Working through edits to a minibinder against an acetoacetate decarboxylase family protein

The target is an acetoacetate decarboxylase family protein from Synergistaceae; the sequence shown may be one domain of it.

Target sequence: MFHGRSFTMPDAAPLYSGVPINYKGFRKLSVLCKANPDGIRKTLPPVFTPIGDIIEIFLMNVVEVDGLDPYMEGGIVIPCKYEDTVGAHVVYEYVTDDDSMAAGREIWGYPKKLAEMTFEESGNSVHSTLTRRGVQLISIDFEKDNSVADYLRPTMQPRLQLKRFVRADGTGFDMDQIITNTLTGSTVREQHLGNAKVTINGSKQDPLEWFEPLGIVGSEFIVADFVLGYGKVLKEKY

Starting binder, the first current lead: GRRRRLSPEELERLAAQASAAGLELMSEDGISDAAKSVVVTLFSLANSTGDPSRARRLYEAARLLVEELRREAERS

Co-folded model of the target and the binder:
């Protein structure tokens, strides 16, 4: 019951307008890579069990959206499960704008941090970069080629996230929940198979190099829609 | 009834479970590229249909094939 409210902000100082958030014609590079199992285990919260050794690396241009300002996004997604719930955990996530970061963290526990991004399309080529604190963490060069073999695409849903808020006095958490969230209203406007080159770098706060991508399983560029709605609390950890 | 038609949530759960099994298979040595390609095709058909009943049947077929291929790989 948060329609017309400022959520976590004072009423006169709103930051984001609400949920549902409608993504219209977003442009996304998605690369599935085989990754180092030790890197997967080190980055995935212990409560989640990894499924296989494949990760998604994605970079995305949100050109039109209701409820937020347009922005760009990227990250790494690990297929996993919590008890009997199979899904995927967004383990690293970066956005270019503060409203997306705040909403993602405050509503669903998405681990969003700010980054700078470029996303350029020219003919059959798509090039995108993601840089944080002077380190280019992810770079994808993609060339459309529909003659390449198709590959298995996990749904990567529901998302399994941890929503944590620390107590103001530092003695623990006021909130420590496991959240599930599933995107709805999904339609694919364009889908292009192709060849990708992916460069990953790391830093102390963003040790993406721990994944040591060992090979590309498949890659694609898509233009699509979806609706980001409220999730569900799967587990309370009071 | 509910057993003859999956709710959207039940179809989503089936899709996620089938996809998880398929991902594990794609990571296994000892499964031919041809066999993996058949699995990919079944998932592609299931993902692209707008008919929930057809999607359910295709996901089940994919899951059964993945289970059989994994059993064969474990015997070697």
């Amino acid at each position: 019951m948060f329609h017309g409210r400022s959520f976590t902000m004072p009423d006169a100082a709103p930051l984001y307008s609400g949920v549902p958030i409608n993504y219209k014609g977003f442009r996304k590079l998605s690369v599935l890579c085989k990754a180092n199992p030790d890197g997967i285990r080190k980055t995935l919260p212990p409560v989640f069990t990894p499924i296989g050794d494949i990760i998604e690396i994605f970079l995305m241009n949100v050109v039109e959206v209701d409820g937020l300002d347009p922005y760009m996004e990227g990250g790494i997604v690990i297929p996993c499960k919590y008890e009997d719930t199979v899904g995927a955990h967004v383990v690293y996530e970066y956005v270019t704008d503060d409203d997306s970061m705040a909403a993602g963290r405050e509503i669903w526990g998405y681990p969003k941090k700010l980054a700078e991004m470029t996303f350029e399309e020219s003919g059959n080529s798509v090039h995108s970069t993601l840089t944080r604190r002077g380190v280019q963490l992810i770079s994808i060069d993609f060339e459309k080629d529909n003659s390449v073999a198709d590959y298995l695409r996990p749904t990567m849903q529901p998302r399994l996230q941890l929503k944590r808020f620390v107590r103001a006095d530092g003695t623990g958490f006021d909130m420590d929940q496991i959240i599930t969230n599933t995107l709805t209203g999904s339609t694919v406007r364009e889908q292009h198979l192709g060849n990708a080159k992916v460069t990953i770098n790391g830093s102390k706060q963003d040790p993406l190099e721990w994944f040591e991508p060992l090979g590309i399983v498949g890659s694609e560029f898509i233009v699509a829609d979806f609706v980001l709605g409220y999730g569900k609390v799967l587990k309370e950890k009071y | 009834g509910r057993r003859r038609r999956l709710s959207p949530e039940e179809l989503e759960r089936l899709a996620a479970q089938a996809s998880a099994a398929g991902l594990e298979l794609m990571s296994e040595d000892g499964i031919s590229d041809a066999a993996k390609s058949v699995v990919v095709t079944l998932f592609s058909l299931a993902n692209s249909t707008g008919d929930p009943s057809r999607a359910r049947r295709l996901y089940e077929a994919a899951r059964l094939l993945v289970e059989e291929l994994r059993r064969e790989a474990e015997r070697s």

Every structure here is a computer model, and every verdict on binding is calculated from such models; nothing was measured in a laboratory.

Round 1 makes two edits in helix 1 of the binder, A16G and L23F. A16 only grazes the target's V86, T155 and Q157, while L23 packs against P79, L152 and P154. What happens when the first side chain shrinks to nothing and the second becomes an aromatic ring?

Prediction: affinity is lower, so the current lead is unchanged. The model settles on no reliable placement for G16 or F23, so their new contacts can't be read. A likely reason is that the broad ring fits poorly where leucine sat, but A16G changes at the same time and may share the blame.

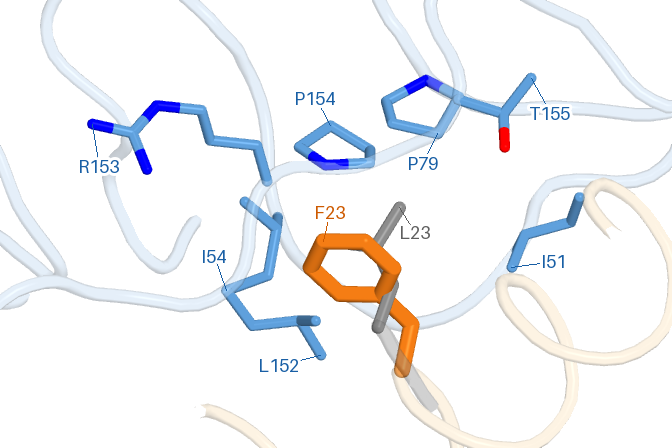
Close-up of L23F, with the old side chain in gray, the new one in orange and target residues including P79, L152 and P154 in blue. The close-ups each come from a single predicted structure, whose polar contacts are dashed; only those that persist from model to model count as bonds in the text.

Round 2 stays in helix 1 with E12K and M26H. E12 hydrogen-bonds to the target's T182 and packs against it; M26 lies against L152. One edit reverses a charge, and the other trades a flexible, nonpolar chain for a polar ring. Does the pair help?

Prediction: the pair ranks lower than the current lead and is dropped. Neither new residue has a dependable pose. Histidine is probably a weaker match than methionine for a greasy neighbor like L152, though the two edits can't be separated here.

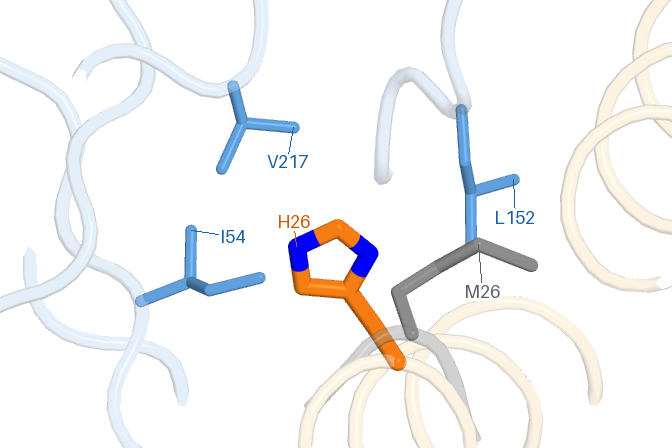
Close-up of M26H, laid onto the earlier design's pose, near the target's I54, L152 and V217.

Round 3 is a single edit in helix 2, F43Y. F43 packs against the target's L152. Tyrosine keeps the aromatic ring and adds one hydroxyl. What is that hydroxyl worth?

Prediction: the edit is deleterious, and F43 stays. With nothing else changed, the loss traces to the hydroxyl. Such a group generally wants a polar partner, but without a trustworthy pose for Y43 the contacts can't show whether it lacks one.

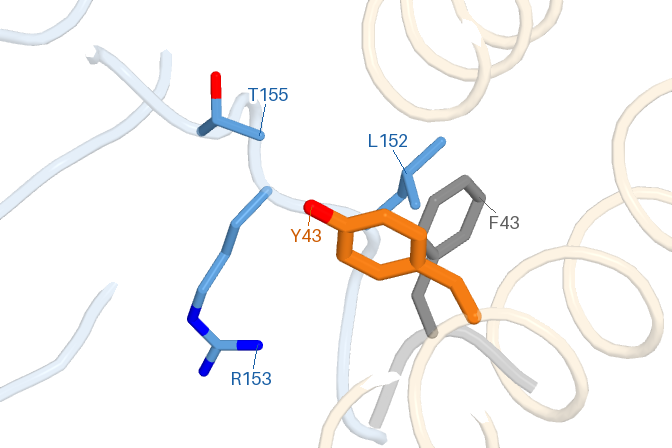
Close-up of F43Y beside the target's L152, R153 and T155.

Round 4 moves to helix 3 with R57A. R57 has no lasting contact with the target, and the edit removes a long, positively charged side chain. Can a position like this matter?

Prediction: the edit is beneficial, and R57A enters the current lead. A57 touches nothing on the target either. Elsewhere, E12 now also packs against P158, S19 hydrogen-bonds to the backbone of T155, and L23 reaches I54. These gains accompany the edit, but the contacts don't explain how a residue this remote brings them about.

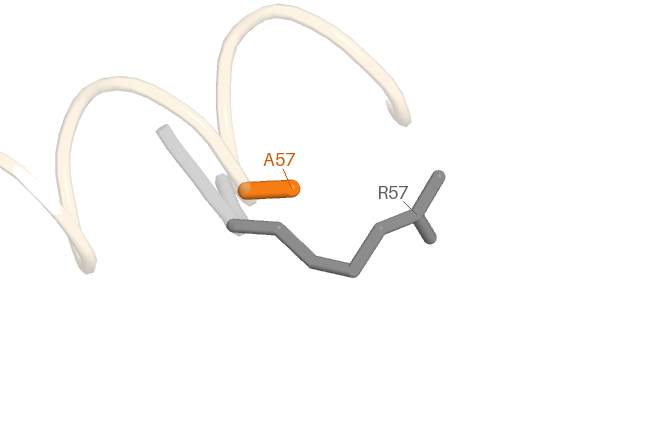
Close-up of R57A, with no target residue near enough to be drawn.

Round 5 tries L23F by itself, now in the lead that carries R57A. L23 packs against four target residues: I54, P79, L152 and P154. How does phenylalanine fare without a companion edit?

Prediction: binding is much weaker, and L23 is kept. F23 has no reliable pose. Both side chains are nonpolar, so the likeliest problem is the size and stiffness of the ring in a place that suits leucine.

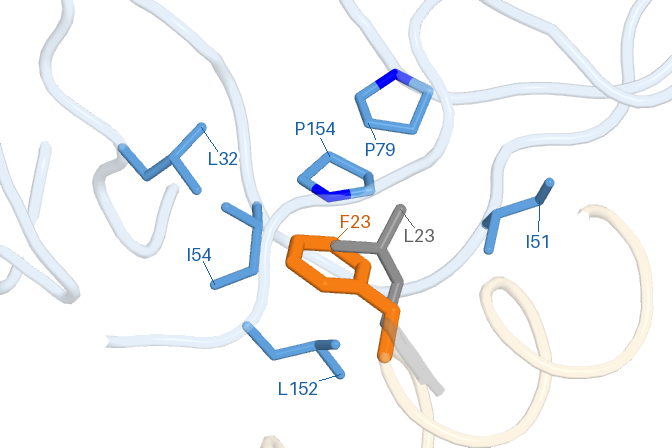
Close-up of L23F among target residues including I54, P79, L152 and P154.

Round 6 pairs L23I with its neighbor E24S. L23 has the same four partners as before, and E24 packs against the target's I51. Isoleucine has as many carbons as leucine but branches closer to the backbone; serine is shorter than glutamate and uncharged. Is this gentler change at position 23 tolerated?

Prediction: the double edit is expected to impair binding, and the current lead stands. Neither new side chain is placed with confidence. The shifted branch may fill the space differently, and serine may be too short to cover I51, but nothing here tells the two effects apart.

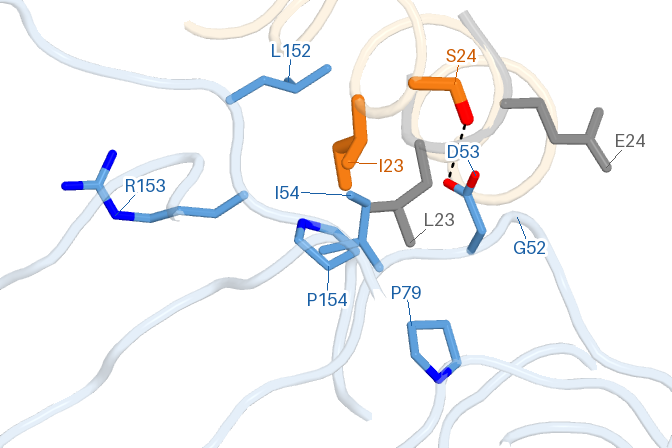
Close-up of L23I and E24S near target residues including I54, P79, L152 and P154.

Round 7 combines L6V, in the loop before helix 1, with F43Y. L6 has no steady contact with the target, while F43 packs against L152. Does tyrosine behave differently in the lead that carries R57A?

Prediction: this version ranks far lower and is set aside. No dependable pose exists for either residue. F43Y alone was already unfavorable in round 3, so it is a suspect, but what L6V adds to the loss is unknown.

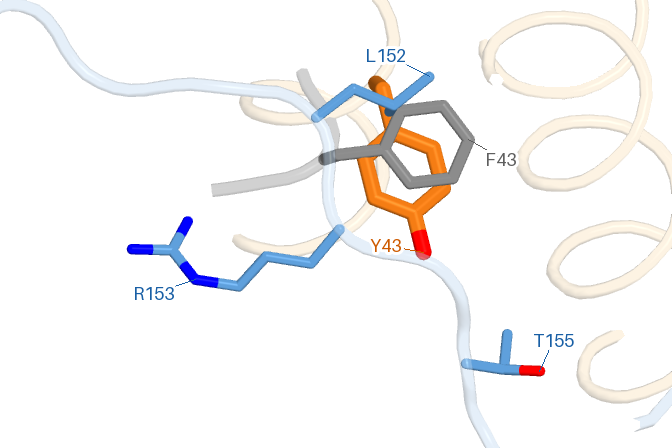
Close-up of F43Y beside the target's L152, R153 and T155.

Round 8 edits two helices, with E12D in helix 1 and V40F in helix 2. E12 packs against the target's P158 and T182 and hydrogen-bonds to T182. V40 packs against D150, Y151 and L152. Aspartate keeps the charge on a shorter chain, and phenylalanine is far bulkier than valine. Which way does the balance fall?

Prediction: affinity is much lower, and neither edit is kept. The new contacts can't be read with confidence. The added bulk at position 40 may crowd the target, and the shorter acid may fall short of T182; the round doesn't say which matters more.

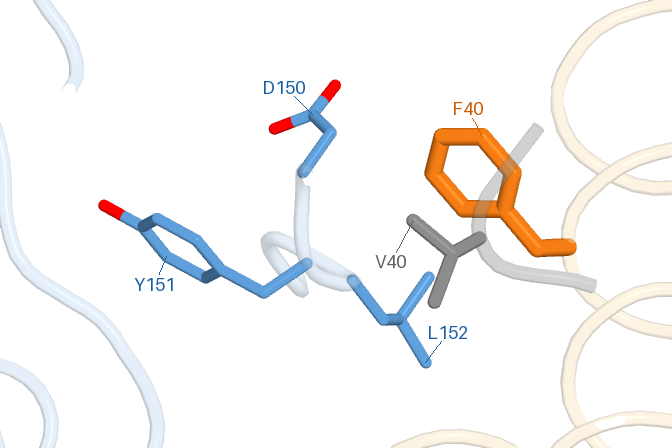
Close-up of V40F near the target's D150, Y151 and L152.

Round 9 pairs E28D, in the loop after helix 1, with S44N in helix 2. E28 has no steady contact, and S44 just brushes the target's D150. Asparagine is longer than serine and carries an amide. What can it do there?

Prediction: the pair is expected to bind more tightly, and E28D and S44N join R57A in the current lead. N44 hydrogen-bonds to D150 and to the backbone of Y151, while D28 still touches nothing. Nearby, S19 now packs against T155, S27 hydrogen-bonds to the backbone of D53, and F43 reaches P154, though V40 loses D150. The longer polar side chain at 44 is a plausible source of the gain, but E28D was not tested apart from it.

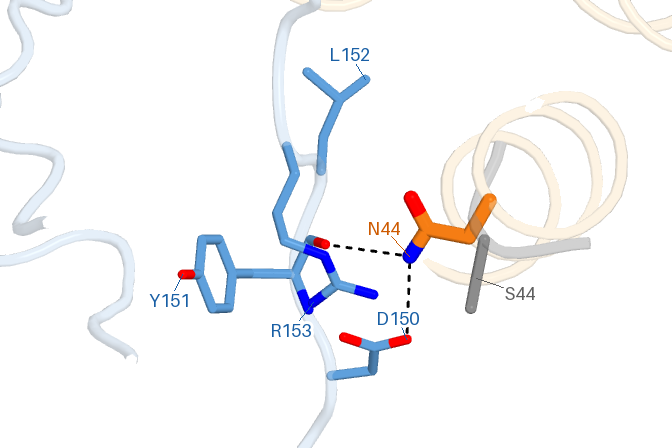
Close-up of S44N near the target's D150, Y151, L152 and R153.

Round 10 brings charge to two positions, with S27K at the end of helix 1 and N47E in helix 2. S27 hydrogen-bonds to the target's D53, through both its side chain and its backbone. N47 makes only slight contact with R153. Each edit puts a charge near an opposite one. Is that enough?

Prediction: it is strongly deleterious, and the current lead is unchanged. Neither K27 nor E47 has a trustworthy pose. Lysine is much longer than serine and may not fit where the small hydroxyl did, whatever its charge promises; the part played by N47E is not isolated.

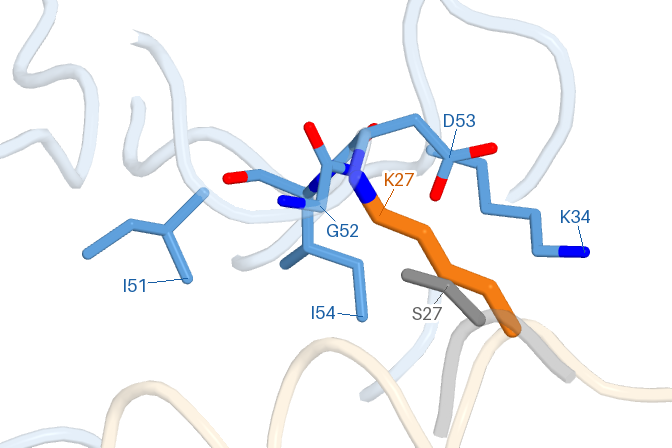
Close-up of S27K, laid onto the earlier design's pose, near target residues including K34, G52 and D53.

Round 11 makes S19D and G22Y in helix 1. S19 packs against the target's P154 and T155 and hydrogen-bonds to the backbone of T155. G22, with no side chain, barely meets L152. What does a large aromatic residue do in that spot?

Prediction: the design ranks lower, even though its new contacts are clear. Y22 packs against L152 and P154 and hydrogen-bonds to the backbone of L152. D19 keeps its hydrogen bond and P154 but no longer packs against T155. Meanwhile L23 loses L152, F43 loses P154, and the salt bridge between the binder's E9 and the target's K232 disappears. Probably the bulky tyrosine takes over surface that L23 and F43 were using, so new contacts replace old ones instead of adding to them. Both edits are dropped.

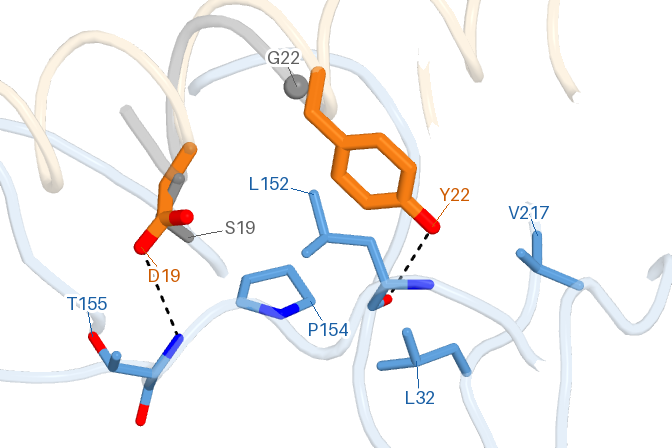
Close-up of S19D and G22Y near target residues including L152, P154 and T155.

Round 12 introduces polar groups through A16S and L23N. A16 now packs against the target's V86, and L23 against I54, P79, L152 and P154. How does this part of the target receive them?

Prediction: binding is greatly impaired, and both original residues remain. Neither replacement is placed reliably. Asparagine resembles leucine in size but is polar, a likely poor match for four largely nonpolar neighbors. A16S may contribute as well.

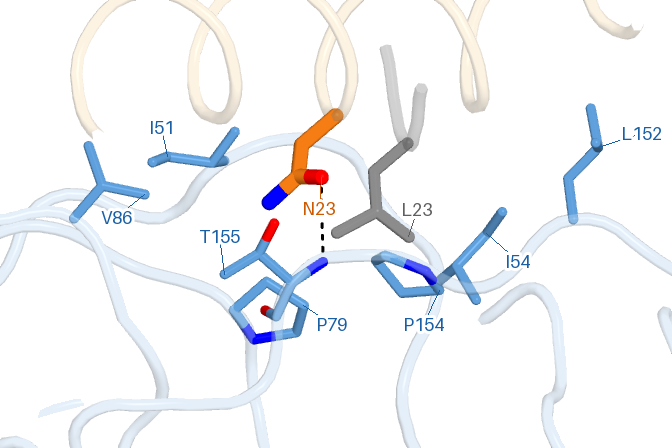
Close-up of L23N among target residues including I54, P79, L152 and P154.

Round 13 returns to L23F, this time with G22K beside it. G22 still has only slight contact with L152, and L23 has the same four partners. Does a long, charged neighbor change the picture for phenylalanine?

Prediction: no rescue appears, and affinity is much lower than the current lead's. The poses of K22 and F23 are both uncertain. Round 5 showed a large loss from L23F alone, so the ring's poor fit probably accounts for at least part of this one; the effect of G22K is untested by itself.

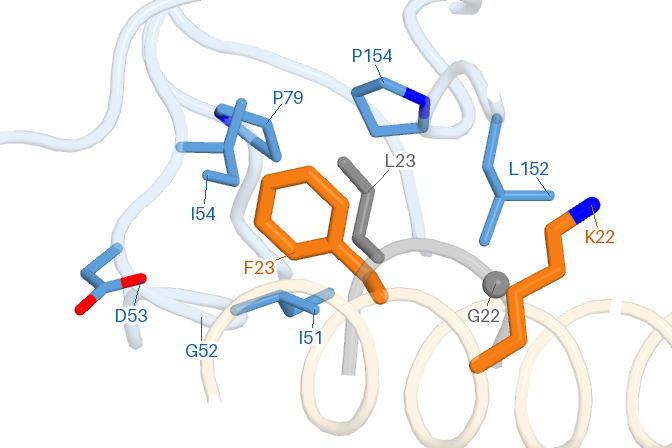
Close-up of L23F and G22K near target residues including I54, P79, L152 and P154.

Round 14 pairs A15R in helix 1 with F43Y in helix 2. A15 lightly touches the target's T155, and F43 packs against L152 and P154. The lead now carries N44, one position along from 43. Is tyrosine any more welcome?

Prediction: this time the answer is yes; the pair ranks higher, and A15R and F43Y are carried forward. Y43 keeps L152, gives up P154 and hydrogen-bonds to the backbone of R153, so its hydroxyl has a polar partner. R15 still makes only light contact with T155, while L23 gains I51. There are costs: E9 loses its salt bridge with K232, and E12 loses T182. The new hydrogen bond may help, but A15R and the changed background could also account for tyrosine's better showing.

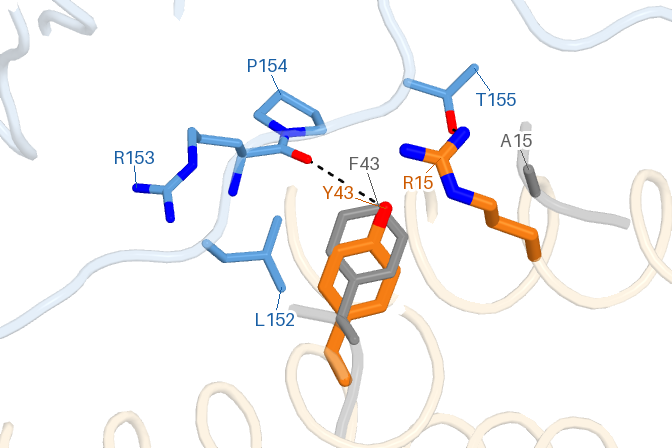
Close-up of F43Y and A15R near the target's L152, R153, P154 and T155.

Round 15 trims two nonpolar side chains, with I31V in the loop between helices 1 and 2 and V66A in helix 3. Neither I31 nor V66 has a steady contact with the target. Would anything be expected to change?

Prediction: the pair improves binding, and both edits are adopted. V31 and A66 have no steady contact either, so the contacts offer no explanation, and the two edits can't be credited separately.

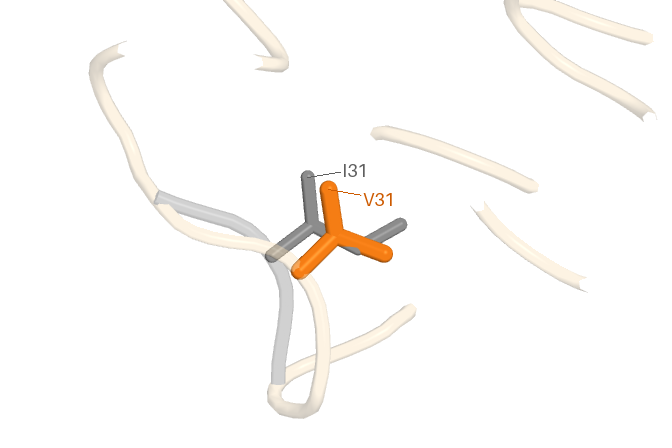
Close-up of I31V, with no target residue near enough to be drawn.

The best design overall is the one from round 15. It carries A15R, E28D, I31V, F43Y, S44N, R57A and V66A, and its predicted affinity is far higher than that of the starting binder.

Final binder: GRRRRLSPEELERLRAQASAAGLELMSDDGVSDAAKSVVVTLYNLANSTGDPSRARALYEAARLLAEELRREAERS

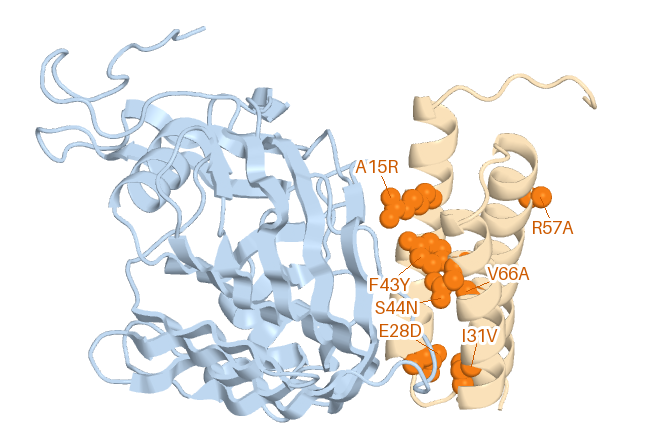
The whole final complex, with the target in pale blue, the binder in pale orange and the side chains that differ from the start as orange spheres.

What does this target want from a binder? The predictions favor leucine at position 23, where it packs against I51, I54, P79 and P154. Phenylalanine fails there even alone; isoleucine and asparagine also rank lower, though each arrived with another edit. Around it, small residues suit the surface: A16 against V86, A20 against I51, and S19 against P154 and T155. M26 adds nonpolar contact with I54, and E24 covers I51.

At the end of helix 1, the predictions favor a small polar residue, S27, which hydrogen-bonds to D53 and, through its own backbone, to K34. An acid at position 29 forms a salt bridge with K34. On helix 2, V40 packs against Y151 and L152, N44 hydrogen-bonds to D150, and position 43 wants an aromatic ring against L152. Tyrosine is favored there only in the later background, so that lesson depends on context.

The things to avoid are a ring or a polar group at 23, and probably bulk at 22, 27 and 40, where the evidence comes from paired edits. Matching charges is no guarantee, and a new contact helps little if it displaces an old one. Finally, positions far from the target deserve testing too: R57A is favored by itself, for reasons the contacts don't reveal.